Side-chain recognition between a nanobody and Rap guanine nucleotide exchange factor 6

The target was Rap guanine nucleotide exchange factor 6 from Protostomia, in a sequence that may represent a single domain.

Target sequence: MARASERHFLHCLKKHIPQRTADDLDIIYAYLRGLEALSSLREPALRAICKNVRYEFHDANDILYCRGEISSCWYILLTGSVFIDGSMFLPRSSFGKRTAGCARRPNECLILEPSEMIVVSL

Starting nanobody sequence: DVQLVESGGGLVQPGGSLRLSCAASGRIFSIFLMGWFRQAPGKEREFIGAIAWDDNKPYYALSEYGRFTISRDNSKNTLYLQMNSLRPEDTAVYYCAAAEKPVAVDDGNFDYWGQGTLVTVSS

In silico complex, binder last:
């Protein structure tokens, strides 16, 4: 059941954003609502995120972002692993949120293995 | 609350093998991640590897060279560390740890710790 629900979520998430239907947005919402990284958001804020949230895949040894780049999004890891400032991040963890007073990436993010992630725009 | 109890440590000759166990009890439904750390004398505690509660894939520290294998038996709420081809530099206290939230694997992010089990590798 959880795997089938996740596959349906990914199908909806991978659609081009203008082609997302109201049904697609409901499916995305239902999945995102269960993620700890988004658990503090009230329904209107979470539904707004669903309209622009993206899927990305990255191969091992990719640099997802470099130190000093402008932070325009943050991430929730679905599969794989990443390495940032001496720490490994595993599926369901989030990373890349801006810190107070800093609009730029403080550290690079290395993709350690083929990884899938949810990308949340600021 | 969650309690973690390690076992299986001891003295082993170089090239030998040991299997460590970590039995988890208490509010285990709150655990997202379990992992192994070790601390050699005079050194900082270092991450070995971890496995998410709902995932069958273990993750290993970048410095791991494939001699260690993490597995989990959910029917017994037990995490294992199989250590092969042991070397004197593997001598350390080995700790089991658990985190309630999906966090970076850093010892400051783990909520529960076992008391540790000593592994000594010497001839």
């Amino acid at each position: 059941m959880a795997r089938a629900s996740e596959r349906h979520f990914l199908h909806c998430l991978k659609k081009h954003i203008p082609q997302r239907t109201a049904d697609d947005l409901d499916i995305i919402y239902a999945y995102l609502r269960g993620l700890e990284a988004l658990s503090s958001l009230r329904e209107p804020a979470l539904r707004a995120i669903c309209k622009n949230v993206r899927y990305e895949f990255h191969d091992a040894n990719d640099i997802l972002y470099c130190r000093g780049e402008i932070s325009s999004c943050w991430y929730i890891l679905l599969t794989g692993s990443v390495f940032i400032d001496g720490s490994m991040f595993l599926p369901r963890s989030s990373f890349g949120k801006r810190t107070a007073g800093c609009a730029r990436r403080p550290n690079e993010c290395l993709i350690l293995e083929p990884s899938e992630m949810i990308v949340v725009s600021l | 609350d969650v309690q973690l109890v390690e076992s299986g440590g001891g003295l082993v000759q170089p090239g030998g093998s040991l299997r460590l166990s970590c039995a988890a009890s208490g509010r285990i439904f709150s655990i997202f991640l379990m992992g192994w750390f070790r601390q050699a004398p005079g050194k900082e505690r270092e991450f070995i590897g971890a496995i998410a509660w709902d995932d069958n894939k273990p993750y290993y520290a970048l410095s791991e060279y494939g001699r260690f294998t993490i597995s989990r038996d959910n029917s017994k709420n037990t995490l294992y560390l199989q250590m092969n081809s042991l070397r004197p530099e593997d001598t350390a206290v080995y700790y089991c740890a658990a985190a309630e939230k999906p966090v970076a694997v850093d010892d400051g992010n783990f909520d529960y710790w076992g008391q540790g089990t000593l592994v000594t590798v010497s001839s």

The site combined target strand residues, including S81, F83, M88, F89, R92 and S93, with loop residues such as E36, L90, P91, L112 and E113. It therefore offered both nonpolar surface and charged groups. Numbering is sequential along each chain and follows no antibody scheme.

All complexes were modeled, and every outcome was computed rather than measured. Each design made one substitution in the current lead, the best design up to that point, and was compared with it. The starting nanobody was the first lead.

1. Y59T replaced a CDR2 tyrosine that lay against target S81, L90 and P91. The substitution was predicted to be severely damaging. No reliable binding pose emerged, possibly because the short threonine could not cover the surface spanned by the ring.

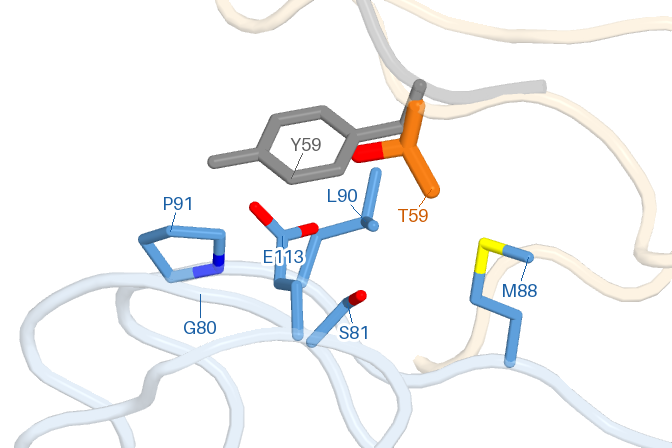
Y59T is overlaid on the lead's pose, with the old side chain gray, the new one orange, and target G80, S81, M88, L90, P91 and E113 blue. Each close-up shows one of several predicted models, with close polar atoms joined by dashes; the description keeps to bonds found in a majority of the models.

2. D54N neutralized the CDR2 aspartate that formed a salt bridge with target R92. Modeling predicted it to be highly damaging, and the complex could not be placed with confidence. Asparagine has nearly the shape of aspartate, which pointed to the lost charge as the cause.

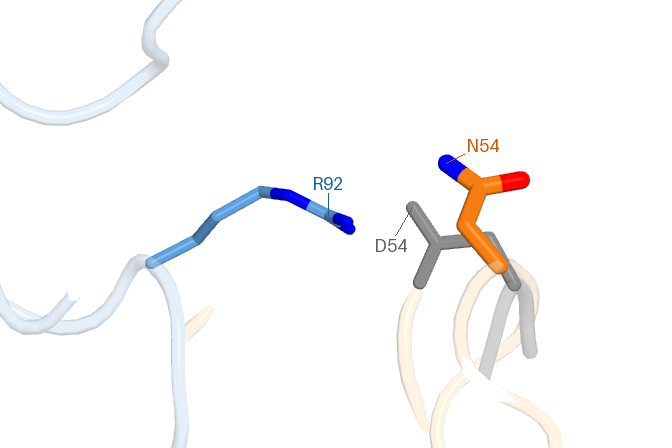
D54N is shown with target R92.

3. A50L enlarged a CDR2 alanine that only grazed target L90. It was predicted to be damaging and left the binding geometry uncertain. There may have been too little room for leucine.

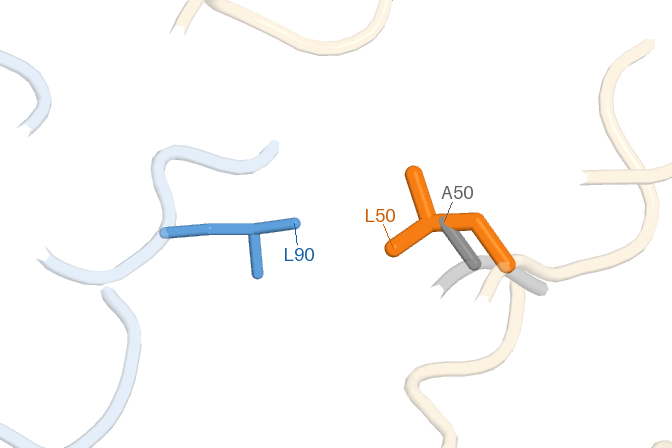
A50L is shown with target L90.

4. In CDR3, A104M lengthened a side chain that rested on target F89. This change was predicted to be severely damaging, with no dependable pose. Methionine often suits aromatic neighbors, but this contact probably required the close approach that a methyl group allows.

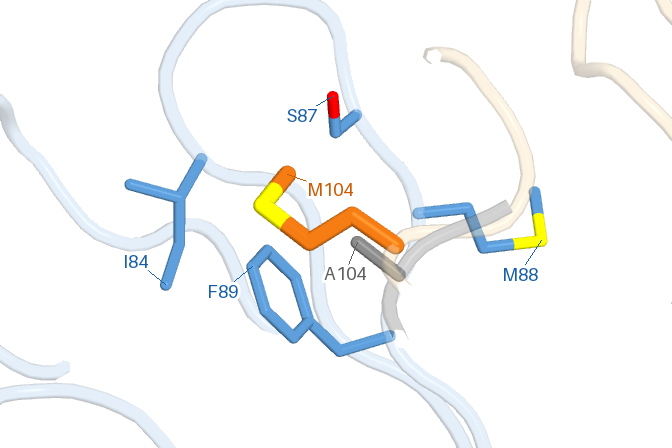
A104M is overlaid on the lead's pose beside target I84, S87, M88 and F89.

5. P102Q exchanged the CDR3 proline that touched target E36, R92 and S93. Glutamine was predicted to be damaging, and its contacts could not be assigned reliably. Although it can hydrogen-bond with such polar neighbors, it lacks the backbone restraint by which proline may have held the loop against them.

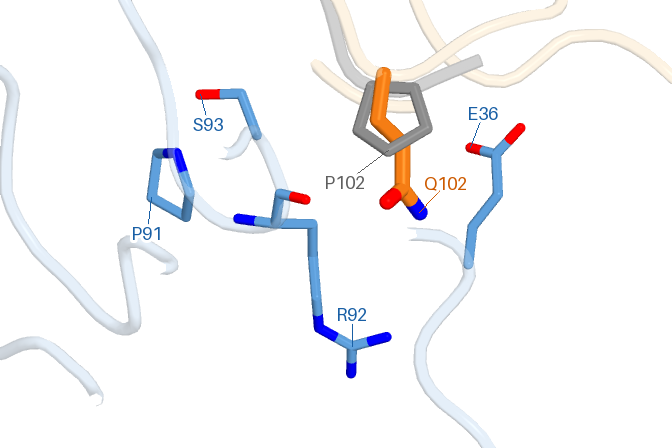
P102Q appears with target E36, P91, R92 and S93.

6. Y59F removed only the hydroxyl from the CDR2 ring that met target S81, L90 and P91. The substitution was predicted to be highly damaging and gave no convincing complex. An aromatic ring alone thus seemed insufficient. The hydroxyl may have played a polar role, although the lead's contacts included no hydrogen bond from it to the target.

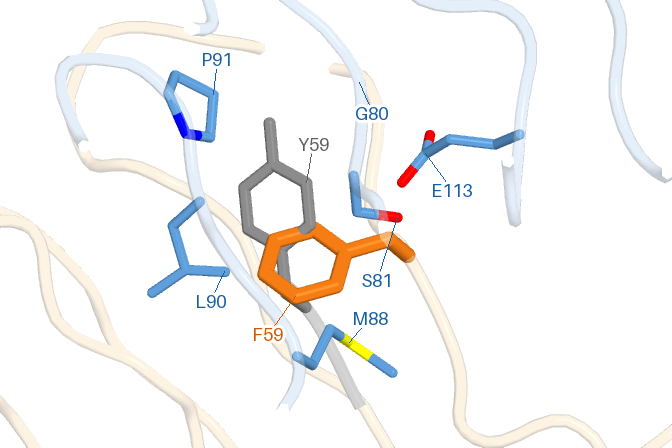
Y59F appears with target G80, S81, M88, L90, P91 and E113.

7. V103Y placed a large aromatic residue where a CDR3 valine brushed target S93. It was predicted to be tolerated, with no clear change, and was not carried forward. Tyrosine likewise made only marginal contact with S93, suggesting a peripheral position. Binder K101 gained a salt bridge with target E36, without evident net benefit.

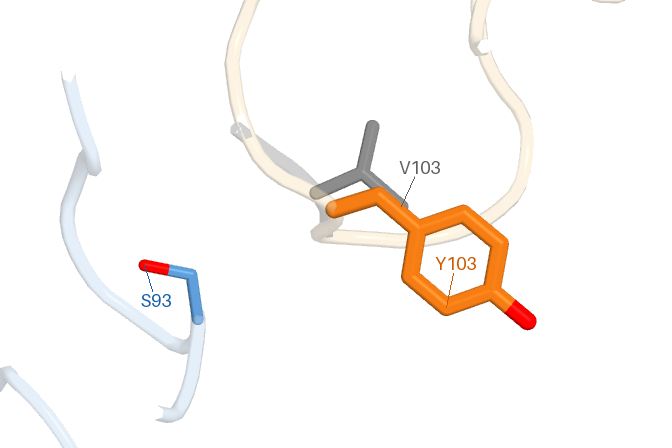
V103Y is drawn with target S93.

8. D54K reversed the charge of the CDR2 residue paired with target R92. The reversal was predicted to be damaging, and no trustworthy pose resulted. Lysine could not preserve a salt bridge with arginine, which probably accounted for the loss. The contacts did not explain why it cost less than asparagine.

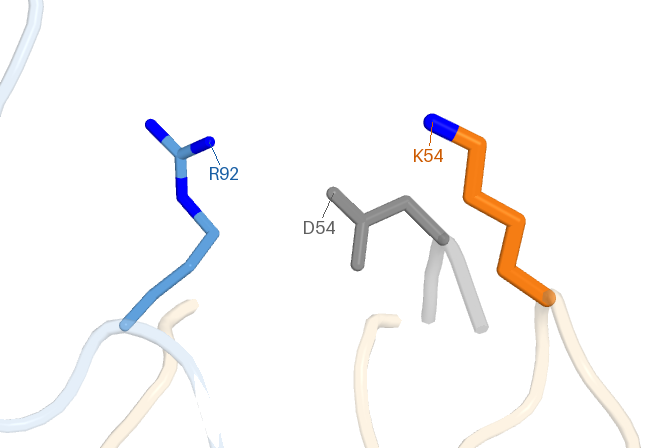
D54K is drawn with target R92.

9. D54I put a branched hydrocarbon in place of the same partner of target R92. Isoleucine was predicted to be severely damaging, again leaving the pose unresolved. Polar, basic and nonpolar replacements had all fallen short, consistent with a need for the carboxylate.

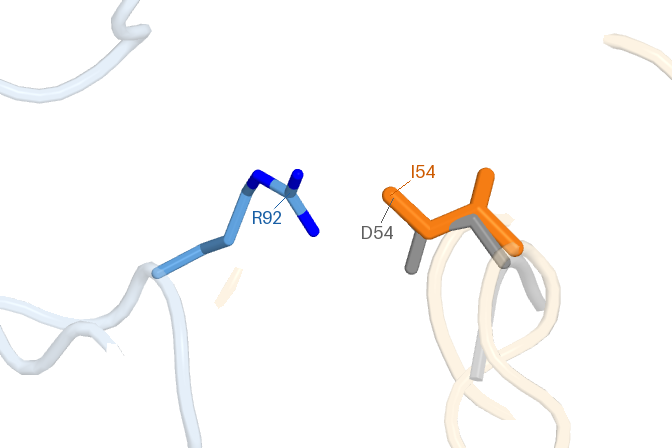
D54I is overlaid on the lead's pose beside target R92.

10. F32Y added a hydroxyl to a CDR1 phenylalanine that had no consistent contact with the target. This was predicted to be advantageous, and the design became the current lead. Y32 hydrogen-bonded to the backbone of target P91 and lay against R92. The hydroxyl probably anchored the ring by donating its hydrogen to the proline carbonyl.

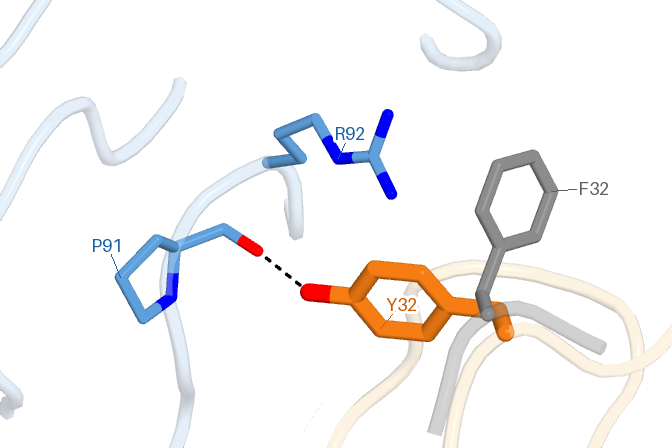
F32Y is shown with target P91 and R92.

11. Y59Q introduced a flexible amide where the CDR2 tyrosine covered target S81, L90 and P91. It was predicted to be highly damaging, and the binding mode became uncertain. Taken with threonine and phenylalanine, the result suggested that this position needed the ring and its hydroxyl together.

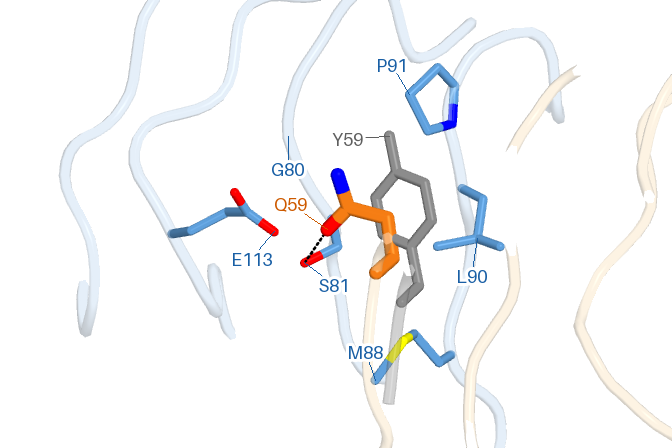
Y59Q is shown with target G80, S81, M88, L90, P91 and E113.

12. Y32Q replaced the CDR1 tyrosine that bonded to the target's P91 backbone and leaned on R92. The exchange was predicted to be damaging. Glutamine made no lasting target contact, and binder L33 lost its packing against target L90, although binder L62 gained contact with target M88. A flexible hydrogen-bond donor apparently could not stand in for one held on a rigid ring.

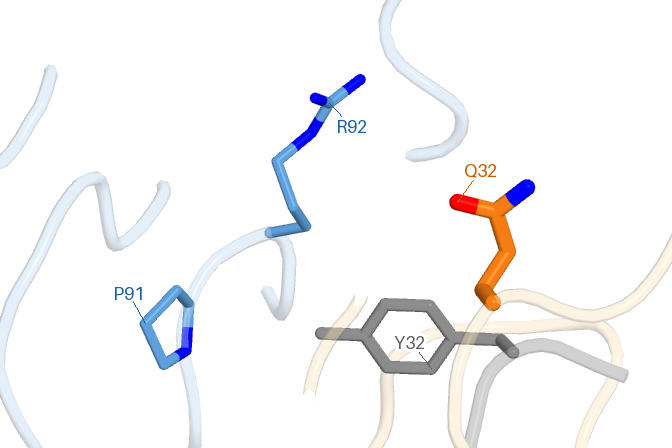
Y32Q appears with target P91 and R92.

13. Y32E placed an acid at the same CDR1 position, where tyrosine engaged target P91 and R92. Glutamate was predicted to be severely damaging and yielded no credible pose. Any attraction to R92 presumably failed to offset the missing ring and the inability of a carboxylate to donate a hydrogen bond.

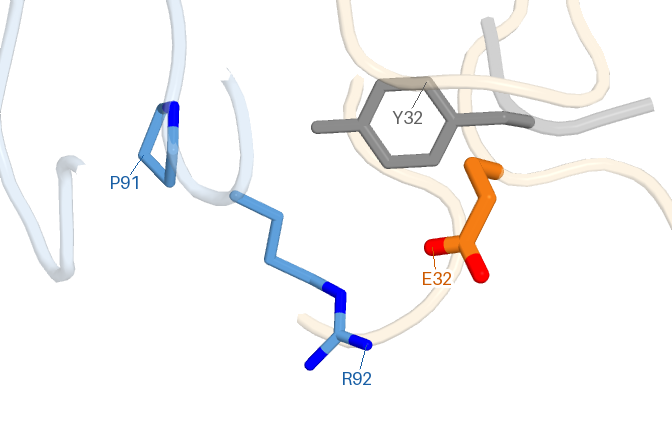
Y32E appears with target P91 and R92.

14. A52L extended a CDR2 alanine that lacked any persistent target contact. Predicted to be advantageous, it joined F32Y in the current lead. L52 reached target P91, and binder Y32 gained a further backbone hydrogen bond, to target L90. Leucine probably filled a gap beside the nonpolar proline ring, space that seemed unavailable at binder position 50.

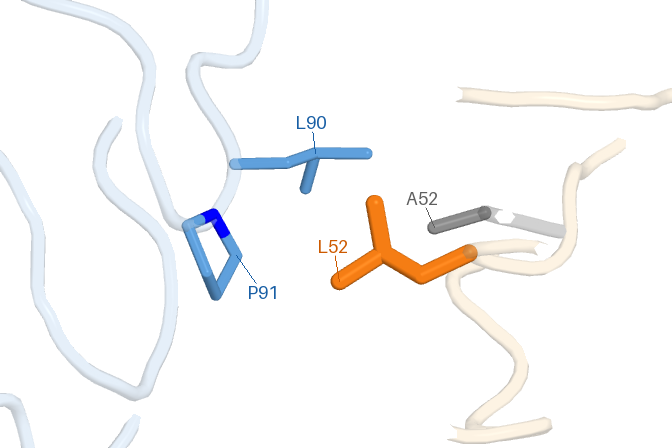
A52L is drawn with target L90 and P91.

15. K101R exchanged one basic residue for another in CDR3, where lysine only skimmed target E36 in the current lead. The substitution was predicted to be tolerated, making no appreciable difference, and lysine was retained. Arginine touched E36 just as lightly, so this charge pair probably contributed little.

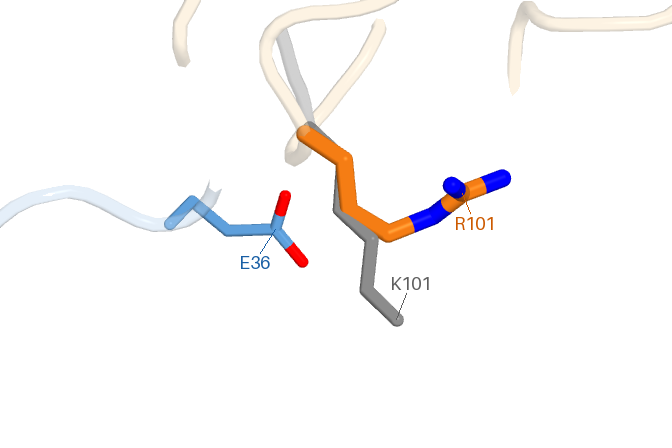
K101R is drawn with target E36.

16. Y32R replaced the CDR1 tyrosine that now bonded to the backbones of target L90 and P91 while resting on R92. Arginine was predicted to be highly damaging. It formed no stable target contact, and binder P102 lost its packing against target S93. Loss of the tyrosine's interactions was perhaps compounded by repulsion from R92.

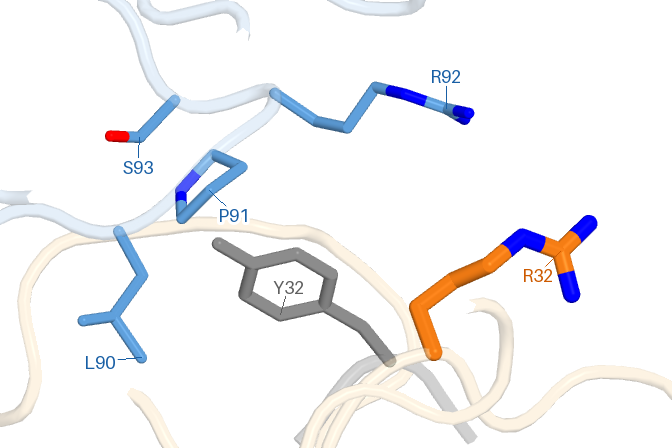
Y32R is shown with target L90, P91, R92 and S93.

17. A99M enlarged a CDR3 alanine that made no sustained contact with the target. It was predicted to be advantageous and was carried into the current lead. Methionine made no sustained contact either, so the interface did not explain the gain. Better packing within the nanobody, supporting CDR3, was one possibility.

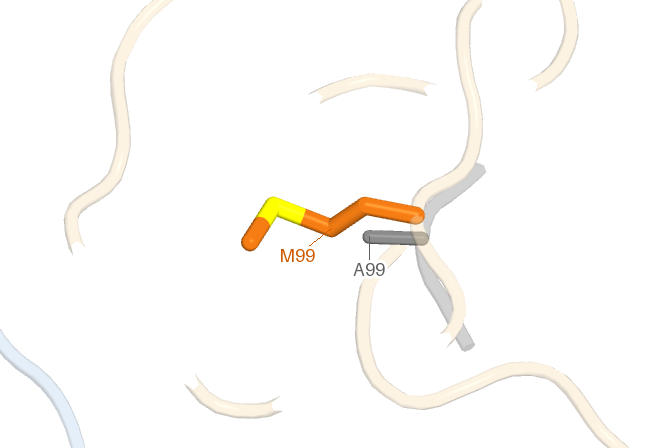
A99M is shown with no target residue near enough to draw.

The best design overall was F32Y+A52L+A99M. Its predicted binding was far better than that of the starting nanobody, and its interface was modeled with confidence.

Final nanobody sequence: DVQLVESGGGLVQPGGSLRLSCAASGRIFSIYLMGWFRQAPGKEREFIGAILWDDNKPYYALSEYGRFTISRDNSKNTLYLQMNSLRPEDTAVYYCAAMEKPVAVDDGNFDYWGQGTLVTVSS

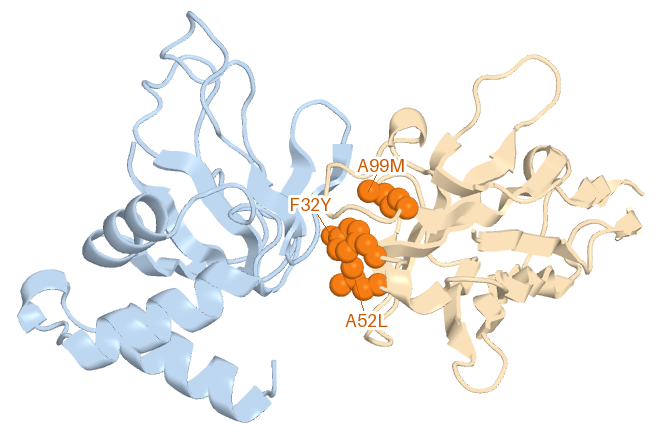
The whole final complex is shown with the target pale blue, the binder pale orange, and side chains that differ from the start as orange spheres.

The predictions favored a binder fitted closely around target L90, P91 and R92. That meant tyrosine at binder position 32 to hydrogen-bond with the target backbone, leucine at 52 against P91, aspartate at 54 to pair with R92, and tyrosine at 59 across S81, L90 and P91. In CDR3 they favored proline at 102, a small alanine at 104 against target F89, and methionine at 99, whose role appeared indirect.

Other modeled contacts were never tested by substitution. Binder L33 met target L90, binder K57 paired with target E113, and framework L62 lay against target F83 and L112. Binder V105 touched target M88 and L90 and shared a backbone hydrogen bond with M88.

Binder positions 101 and 103 each accepted a substitution without benefit. The predictions argued against the larger residues tried at 50 and 104, against glutamine at 102, against removing the negative charge at 54, and against giving up either the ring or the hydroxyl at 32 and 59.